# Mutating a minibinder against the TipAS antibiotic-recognition domain

The target was a TipAS antibiotic-recognition domain-containing protein from Actinomycetes.

Target sequence: MTERWGDTEAYRQSQGRTASYTKEDWKRITGEMDAIHHRMAGLLAGGVPADSEAAMDVAEEHRRFITGTYYDCGHEMHACLGEMYVADERFTATYEAIRPGLAVYMRDAIVANTARHTTS

Starting binder: DEEEEELEILAKAAIQYYEVEMVPAEMNDPEKAEKMAELASELFEAYEEGDYDALEELIDEFFELLQ

Predicted structure:
């Protein structure tokens, strides 16, 4: 029950923030997120473990970008996003087009980052 | 072509938006969340095929959803 309030607030927060975004904003946002995705793909290509500090740092960058752009994305929400990327083929496909295995790698890096931040 | 490049960038913007909004939308408006997932799939397919007429239409739908 407790996380449902955070999810509802995220939905409303994102609507409020995106209502004022111009085409220039969307082009900038897209480029920044694309850069994050390609940094992750580069780590995958280099054989870097998904639970390495490098991969977890990119996952944290991804989480902070969502927080600064759309809604306050806590670690639990971020992990939910990661699981959705591998569970729903409609989104898995977009990551696989960047590089085979990227959806799973993203999820694994996100989960690892969440674990390191929740073991205070 | 500058217009085609803009459509490609905006298509990617919409897909990335759906990738981060899906989970919050499911909790608040499941019907809208399913539409988001369908639009993401259609956008991706149009993007891969270079179907700029479809991209323009789907991008219009993206901006309508933001209202």
């Amino acid at each position: 029950m407790t996380e449902r309030w955070g999810d509802t607030e995220a939905y409303r927060q994102s609507q409020g923030r995106t209502a004022s975004y111009t085409k220039e904003d969307w082009k900038r946002i897209t480029g920044e997120m694309d850069a994050i995705h390609h940094r992750m793909a580069g780590l995958l290509a280099g054989g870097v473990p998904a639970d390495s500090e490098a991969a977890m740092d990119v996952a944290e960058e991804h989480r902070r970008f969502i927080t600064g752009t759309y809604y306050d994305c806590g670690h639990e929400m971020h992990a939910c996003l990661g699981e959705m990327y591998v569970a729903d083929e409609r989104f898995t496909a977009t990551y696989e087009a960047i590089r085979p295995g990227l959806a799973v790698y993203m999820r694994d890096a996100i989960v690892a980052n969440t674990a390191r931040h929740t073991t205070s | 072509d500058e217009e085609e490049e803009e459509l490609e960038i905006l298509a990617k913007a919409a897909i990335q938006y759906y990738e981060v909004e899906m989970v919050p939308a499911e909790m608040n408006d499941p019907e809208k969340a399913e539409k988001m997932a369908e639009l993401a799939s259609e956008l991706f397919e149009a993007y891969e095929e270079g179907d700029y007429d479809a991209l323009e239409e789907l991008i219009d739908e993206f901006f309508e959803l933001l209202q």

Every structure and binding effect described here was predicted by computation, not measured.

## Trial 1: L10I and N28F

In the binder's first helix, L10 rested against target K23, and N28 against target Y11. L10I with N28F left the design a stronger predicted binder, and both were kept. I10 shifted to target K27, while F28 touched target Y11 and R12. The ring plausibly covered more surface, although neither mutation was tested alone.

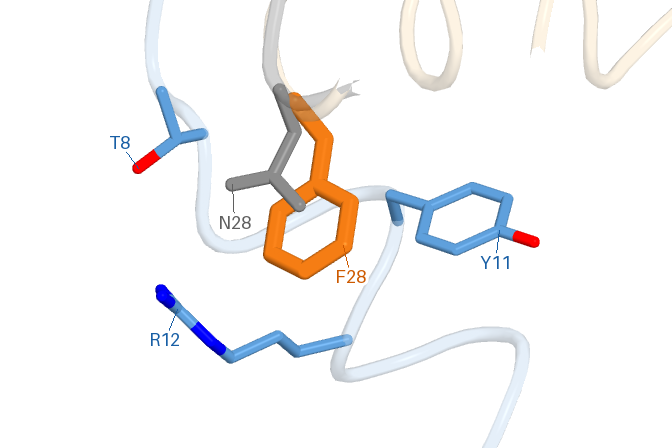
N28F beside target T8, Y11 and R12, with the old side chain gray, the new one orange and target residues blue. In every panel, a dashed line is a polar contact in that particular model; the description keeps to bonds found in a majority of the models.

## Trial 2: E21Y

Binder E21, in helix 1, hydrogen-bonded to target S14 and lay against target Y71. In the modelled complex, E21Y was a strongly affinity-reducing change. The tyrosine bonded to the backbone of target Y11 and gave up both the S14 bond and the Y71 contact, suggesting that the ring could not fit where glutamate had.

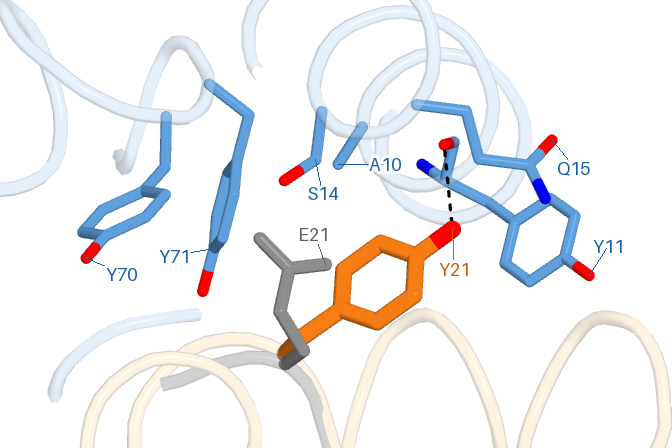
E21Y with target Y11, S14, Y70 and Y71.

## Trial 3: E21R and M22R

Binder E21 bonded to target S14, and its neighbour M22 lay against target M84 and F91. The double arginine variant behaved in prediction as a severely compromised binder. R21 kept the bond but left target Y71, and R22 brought a positive charge near target R90. Repulsion may have contributed.

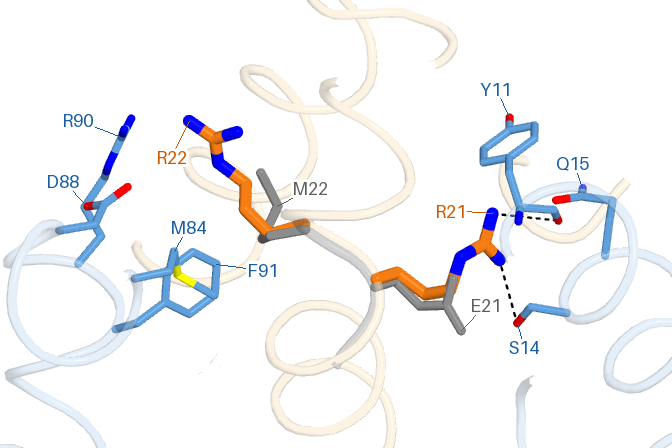
E21R and M22R with target S14, M84, R90 and F91.

## Trial 4: E21Q, M36H and F63K

Binder E21 met target S14 and Y71, M36 in helix 2 grazed target Y11, and F63 in helix 3 leaned on target W26. The triple variant was predicted to bind far worse. Q21 still bonded to S14 and H36 remained marginal, but K63 made no lasting contact. Binder Y17 also left W26, so uncovering that tryptophan was a likely cost.

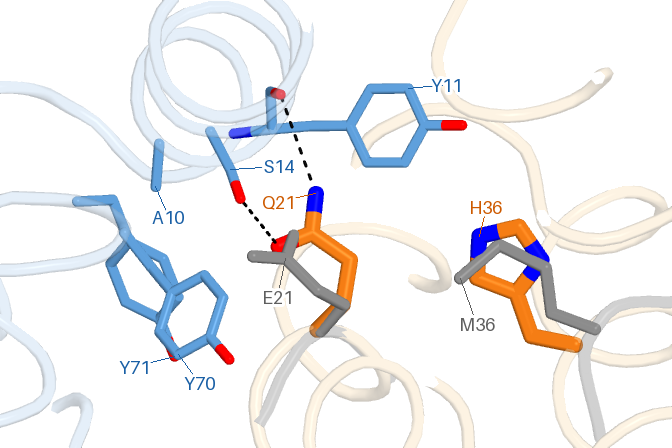
E21Q and M36H with target Y11, S14 and Y71.

## Trial 5: M22L and K32R

Binder M22 touched target M84 and F91, while K32 in helix 2 lay against target Y11 and hydrogen-bonded to it. Given M22L and K32R, the variant was expected to fall far short of the best design so far. Both replacements kept their partners. Elsewhere, contacts with target R12 and Q15 disappeared, but these hardly explained so large a drop.

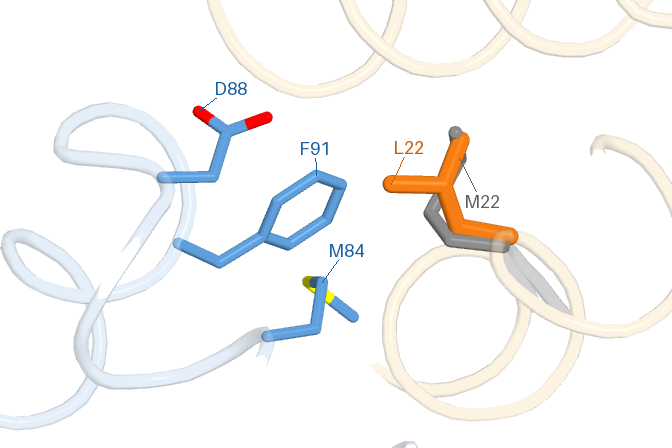
M22L with target M84, D88 and F91.

## Trial 6: A37G

Binder A37, in helix 2, sat against target F91. A37G left the design a stronger predicted binder and was carried forward. The glycine backbone hydrogen-bonded to target R90, which lost its salt bridge to binder E34, and binder V23 reached target M84. Removing the methyl group may have let the surfaces settle closer.

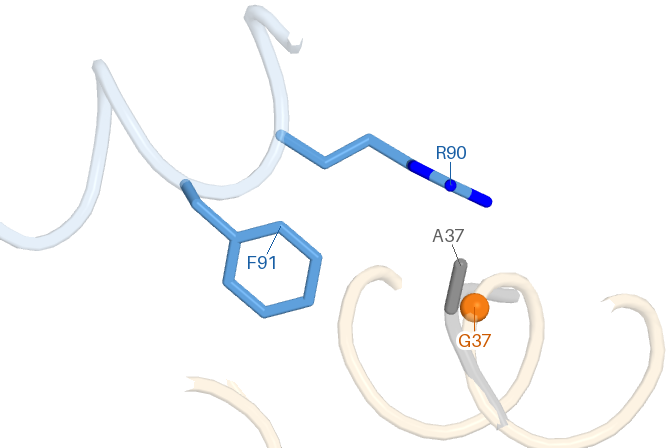
A37G with target R90 and F91.

## Trial 7: K12R and K32Y

Binder K12, in helix 1, touched target T30 and formed a salt bridge with target D34, while K32 bonded to target Y11. Together, K12R and K32Y were computed to be affinity-neutral and were not kept. R12 preserved the bridge, and Y32 lay against Y11 without bonding, suggesting that this hydrogen bond was dispensable.

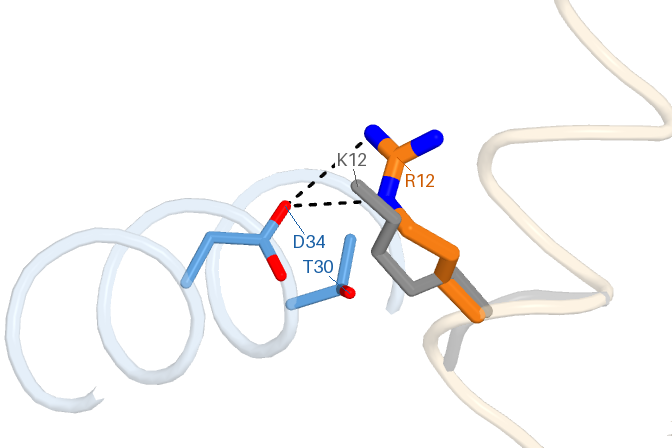
K12R with target T30 and D34.

## Trial 8: A40F

Binder A40, in helix 2, touched target F91. Variant A40F behaved in prediction as an equivalent of the best design so far and was set aside. F40 spread across target R90, F91 and T94, but binder Y18 lost its contact with F91, perhaps cancelling the gain.

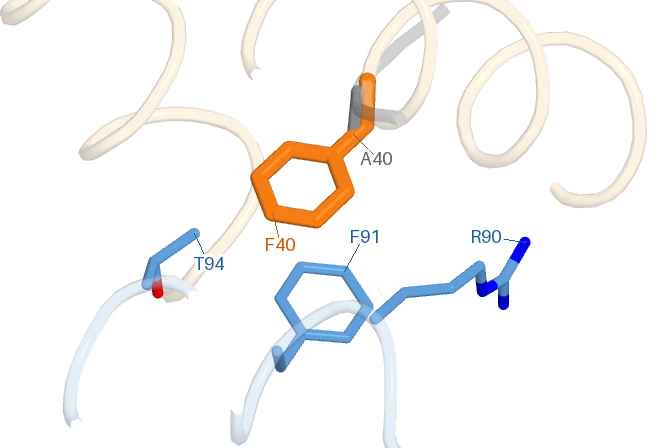
A40F with target R90, F91 and T94.

## Trial 9: Y17R and E19N

In helix 1, binder Y17 lay against target W26 and Y70, and E19 hydrogen-bonded to target T94 and Y95. The Y17R and E19N variant was predicted to bind far worse. R17 bonded to target Q15 and T18 but left W26, while the shorter N19 no longer reached Y95. The new polar contacts apparently could not replace those with the aromatic residues.

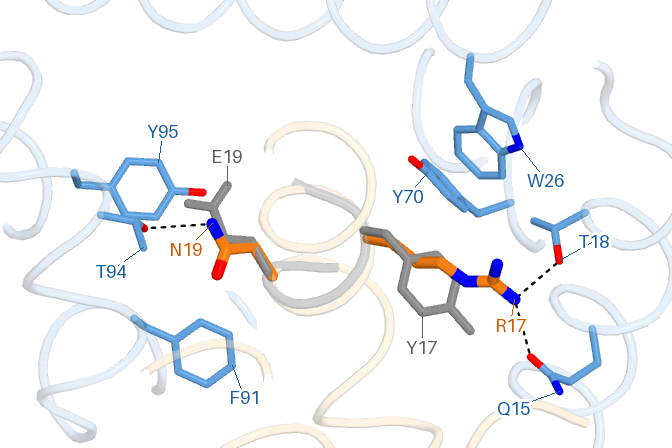
Y17R and E19N with target W26, Y70, T94 and Y95.

## Trial 10: L66I

Binder L66, in helix 3, rested on target W26. Given L66I, the variant was expected to equal the best design so far, and leucine stayed. Isoleucine touched the same ring, which seemed to accept either hydrophobic shape.

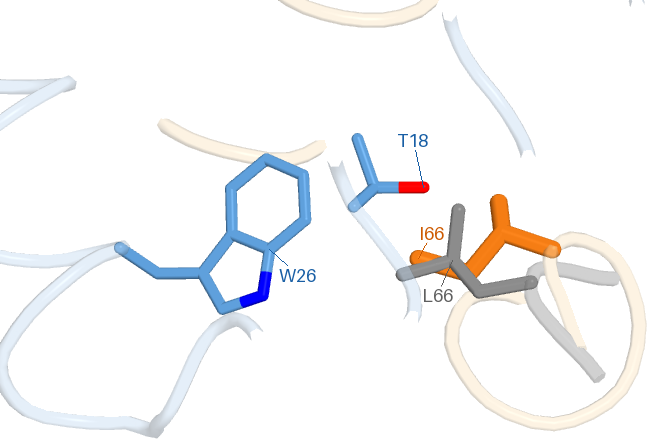
L66I with target T18 and W26.

## Trial 11: I10V and Q16A

Binder I10 by now only brushed target K23, W26 and K27, whereas Q16, further along helix 1, lay against target T30 and M33. I10V with Q16A left a much weaker predicted binder. V10 had no stable partner, and A16 merely grazed target Y70. Emptying the space beside T30 and M33 was a plausible cause, though it was not isolated.

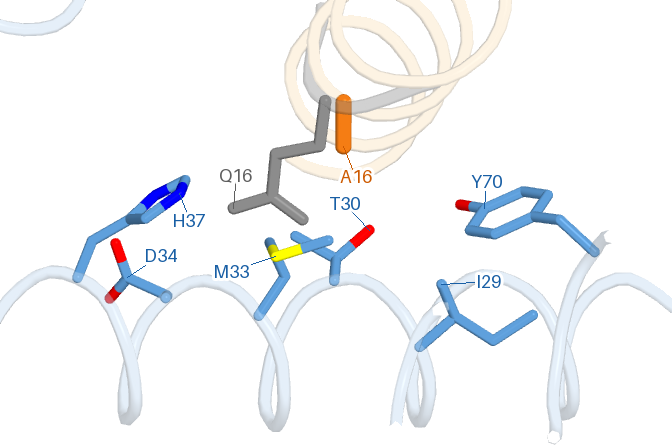
Q16A with target T30, M33 and Y70.

## Trial 12: I15N and E19Y

Binder I15, in helix 1, touched target T94, and E19 bonded to target T94 and Y95. In the modelled complex, I15N with E19Y sharply reduced affinity. N15 scarcely reached T94, while Y19 lay among target Y85, F91 and Y95 without bonding to Y95. The added ring apparently could not make up for losing a hydrophobic side chain and a carboxylate.

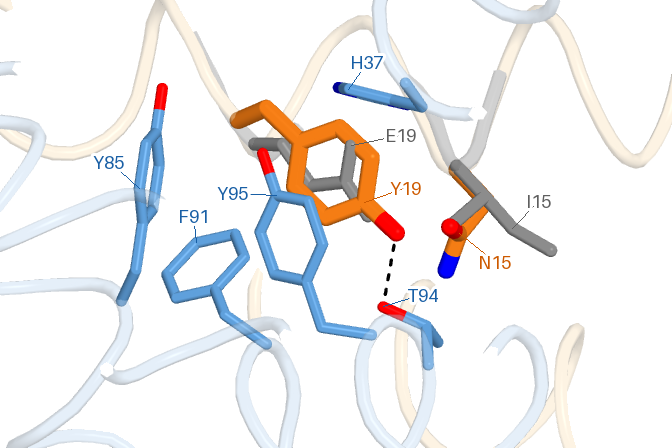
I15N and E19Y with target Y85, F91, T94 and Y95.

## Trial 13: E21G and K32F

Binder E21 met target S14 and Y71, and K32 bonded to target Y11. The E21G and K32F variant behaved as a badly compromised binder in the prediction. F32 still touched Y11, but G21 lost both partners. Glycine may also have loosened the first helix.

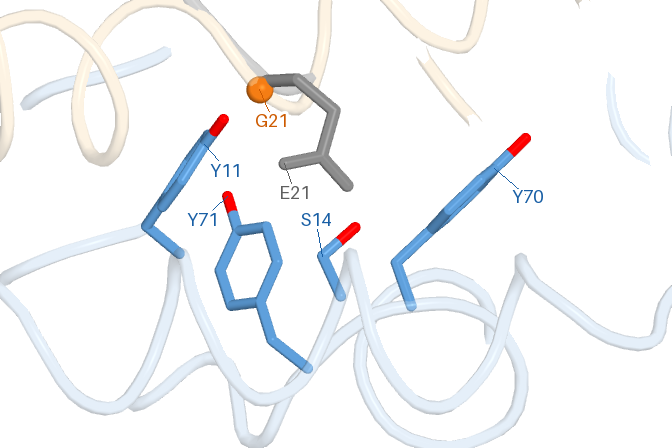
E21G with target Y11, S14 and Y71.

## Trial 14: K12H, M36L and F44W

Binder K12 paired with target D34, M36 now touched target Y11, and F44 in helix 2 covered target A93, T94 and A97. The triple variant was predicted to bind far worse. H12 replaced the salt bridge with a hydrogen bond, L36 lost Y11, and W44 lost A93. Any of these losses could have mattered.

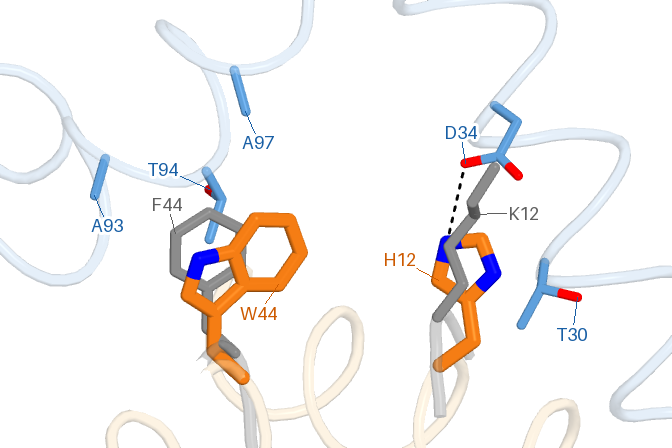
K12H and F44W with target D34, A93, T94 and A97.

## Trial 15: E19Y and A40M

Binder E19 bonded to target T94 and Y95, and A40 touched target F91. Given E19Y and A40M, the variant was expected to fall far below the best design so far. Y19 reached target H37 but again lacked the Y95 bond, while M40 found no lasting partner. This second poor result with Y19 suggested, without proving, a preference for glutamate.

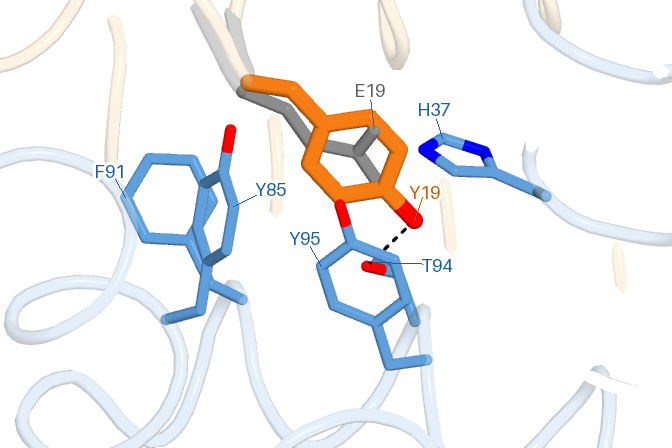
E19Y with target H37, F91, T94 and Y95.

## Trial 16: E19R, K32A and F62M

Binder E19 engaged target Y85, F91, T94 and Y95, K32 met target Y11, and F62 in helix 3 touched target W26. The three mutations left a much weaker predicted binder. R19 lost Y85 and F91, and neither A32 nor M62 held on to the target. The damage may have been spread over all three sites.

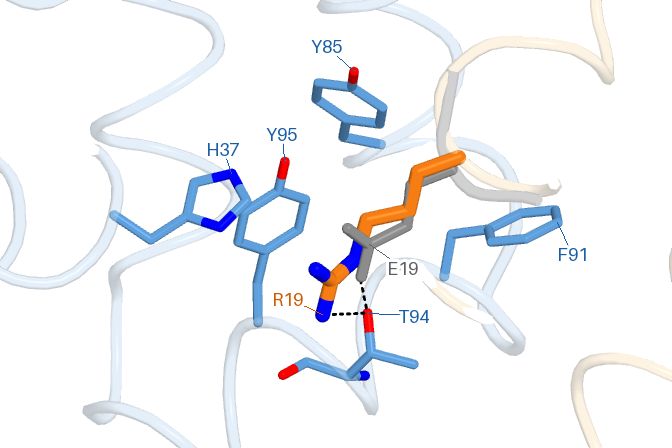
E19R with target Y85, F91, T94 and Y95.

## Trial 17: A13Q

Binder A13, in helix 1, sat against target W26 and made a backbone hydrogen bond to target T30. In the computed complex, A13Q was a strongly affinity-reducing change. Q13 still touched W26, but its bond to T30 vanished, as did the distant contacts of binder K32 and A40. The larger side chain probably shifted the binder in its site.

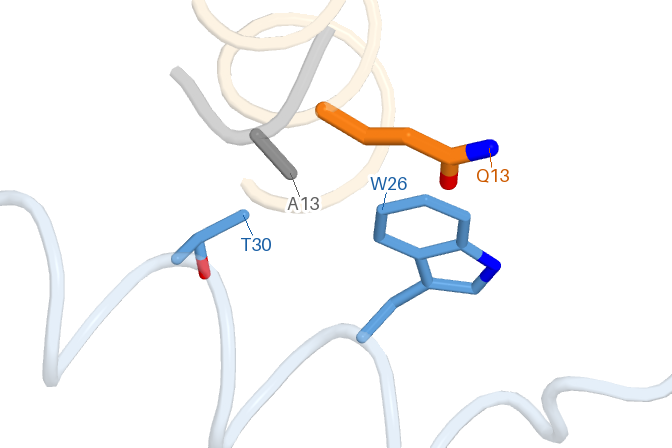
A13Q with target W26 and T30.

## Trial 18: E21Q and K32I

Binder E21 met target S14 and Y71, and K32 bonded to target Y11. The E21Q and K32I variant behaved in prediction like the best design so far and was not kept. Q21 preserved both contacts, and I32 lay against Y11. Neither charge seemed necessary, which pointed to F63K or M36H as the problem in trial 4.

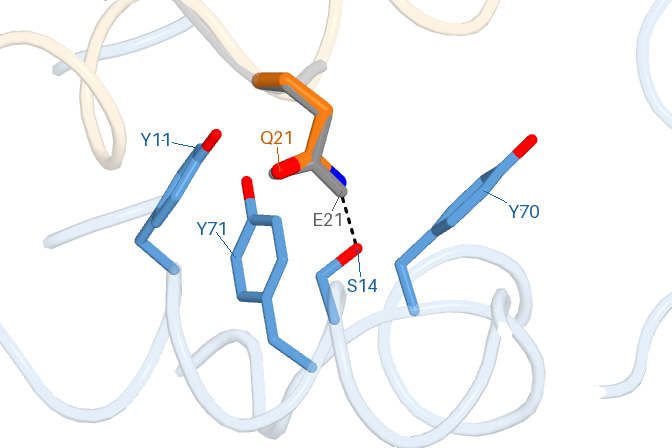
E21Q with target Y11, S14 and Y71.

## Trial 19: Q16Y, E21N and K32L

Binder Q16 touched target T30 and M33, E21 met target S14 and Y71, and K32 bonded to target Y11. The triple variant was predicted to bind better, and all three mutations were kept. Y16 retained both partners, added target D34 and H37, and hydrogen-bonded to D34. N21 kept only the S14 bond, and L32 rested on Y11. The tyrosine's wider reach was a plausible source of the gain, but no variant isolated it.

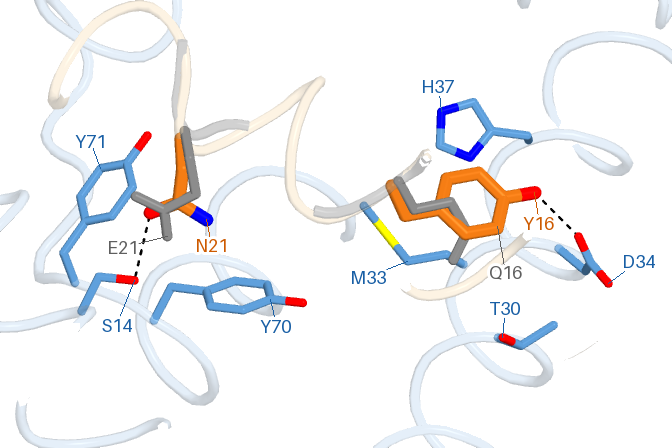
Q16Y and E21N with target S14, T30, M33, D34 and H37.

## The final design

The overall best came from trial 19 and carried L10I, Q16Y, E21N, N28F, K32L and A37G. It was predicted to bind far better than the start, with a confidently modelled interface.

Final binder: DEEEEELEIIAKAAIYYYEVNMVPAEMFDPELAEKMGELASELFEAYEEGDYDALEELIDEFFELLQ

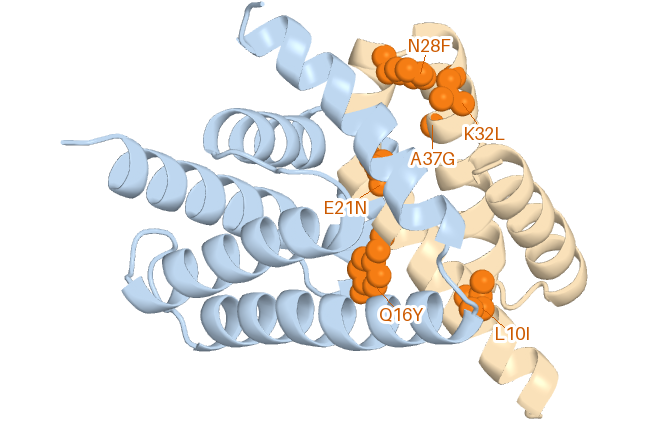
The final complex, with the target pale blue, the binder pale orange and mutated side chains as orange spheres.

## What the predictions favored

Binder helix 1 carried most of the interface, with V20, M22, V23 and P24 against a largely hydrophobic surface that included target Y70, Y71, M77 and M84. Around them, the predictions favored a positive residue at binder position 12 for target D34, alanine at 13, aromatics at 16, 17 and 28, and glutamate at 19 beside target T94 and Y95. Position 21 suited a medium-sized polar side chain able to bond to target S14.

In the other helices, the favored design placed hydrophobic residues at 62, 63 and 66 against target W26, phenylalanine at 44 over target A93, T94 and A97, and glycine at 37. Position 32 accepted several side chains that could lie against target Y11.

The clearest things to avoid were glutamine at 13 and tyrosine at 21, each tested alone. Combined mutations also argued against trimming 16 or 21 to a tiny residue, replacing binder E19 or M22, putting positive charge near target R90, and uncovering target W26.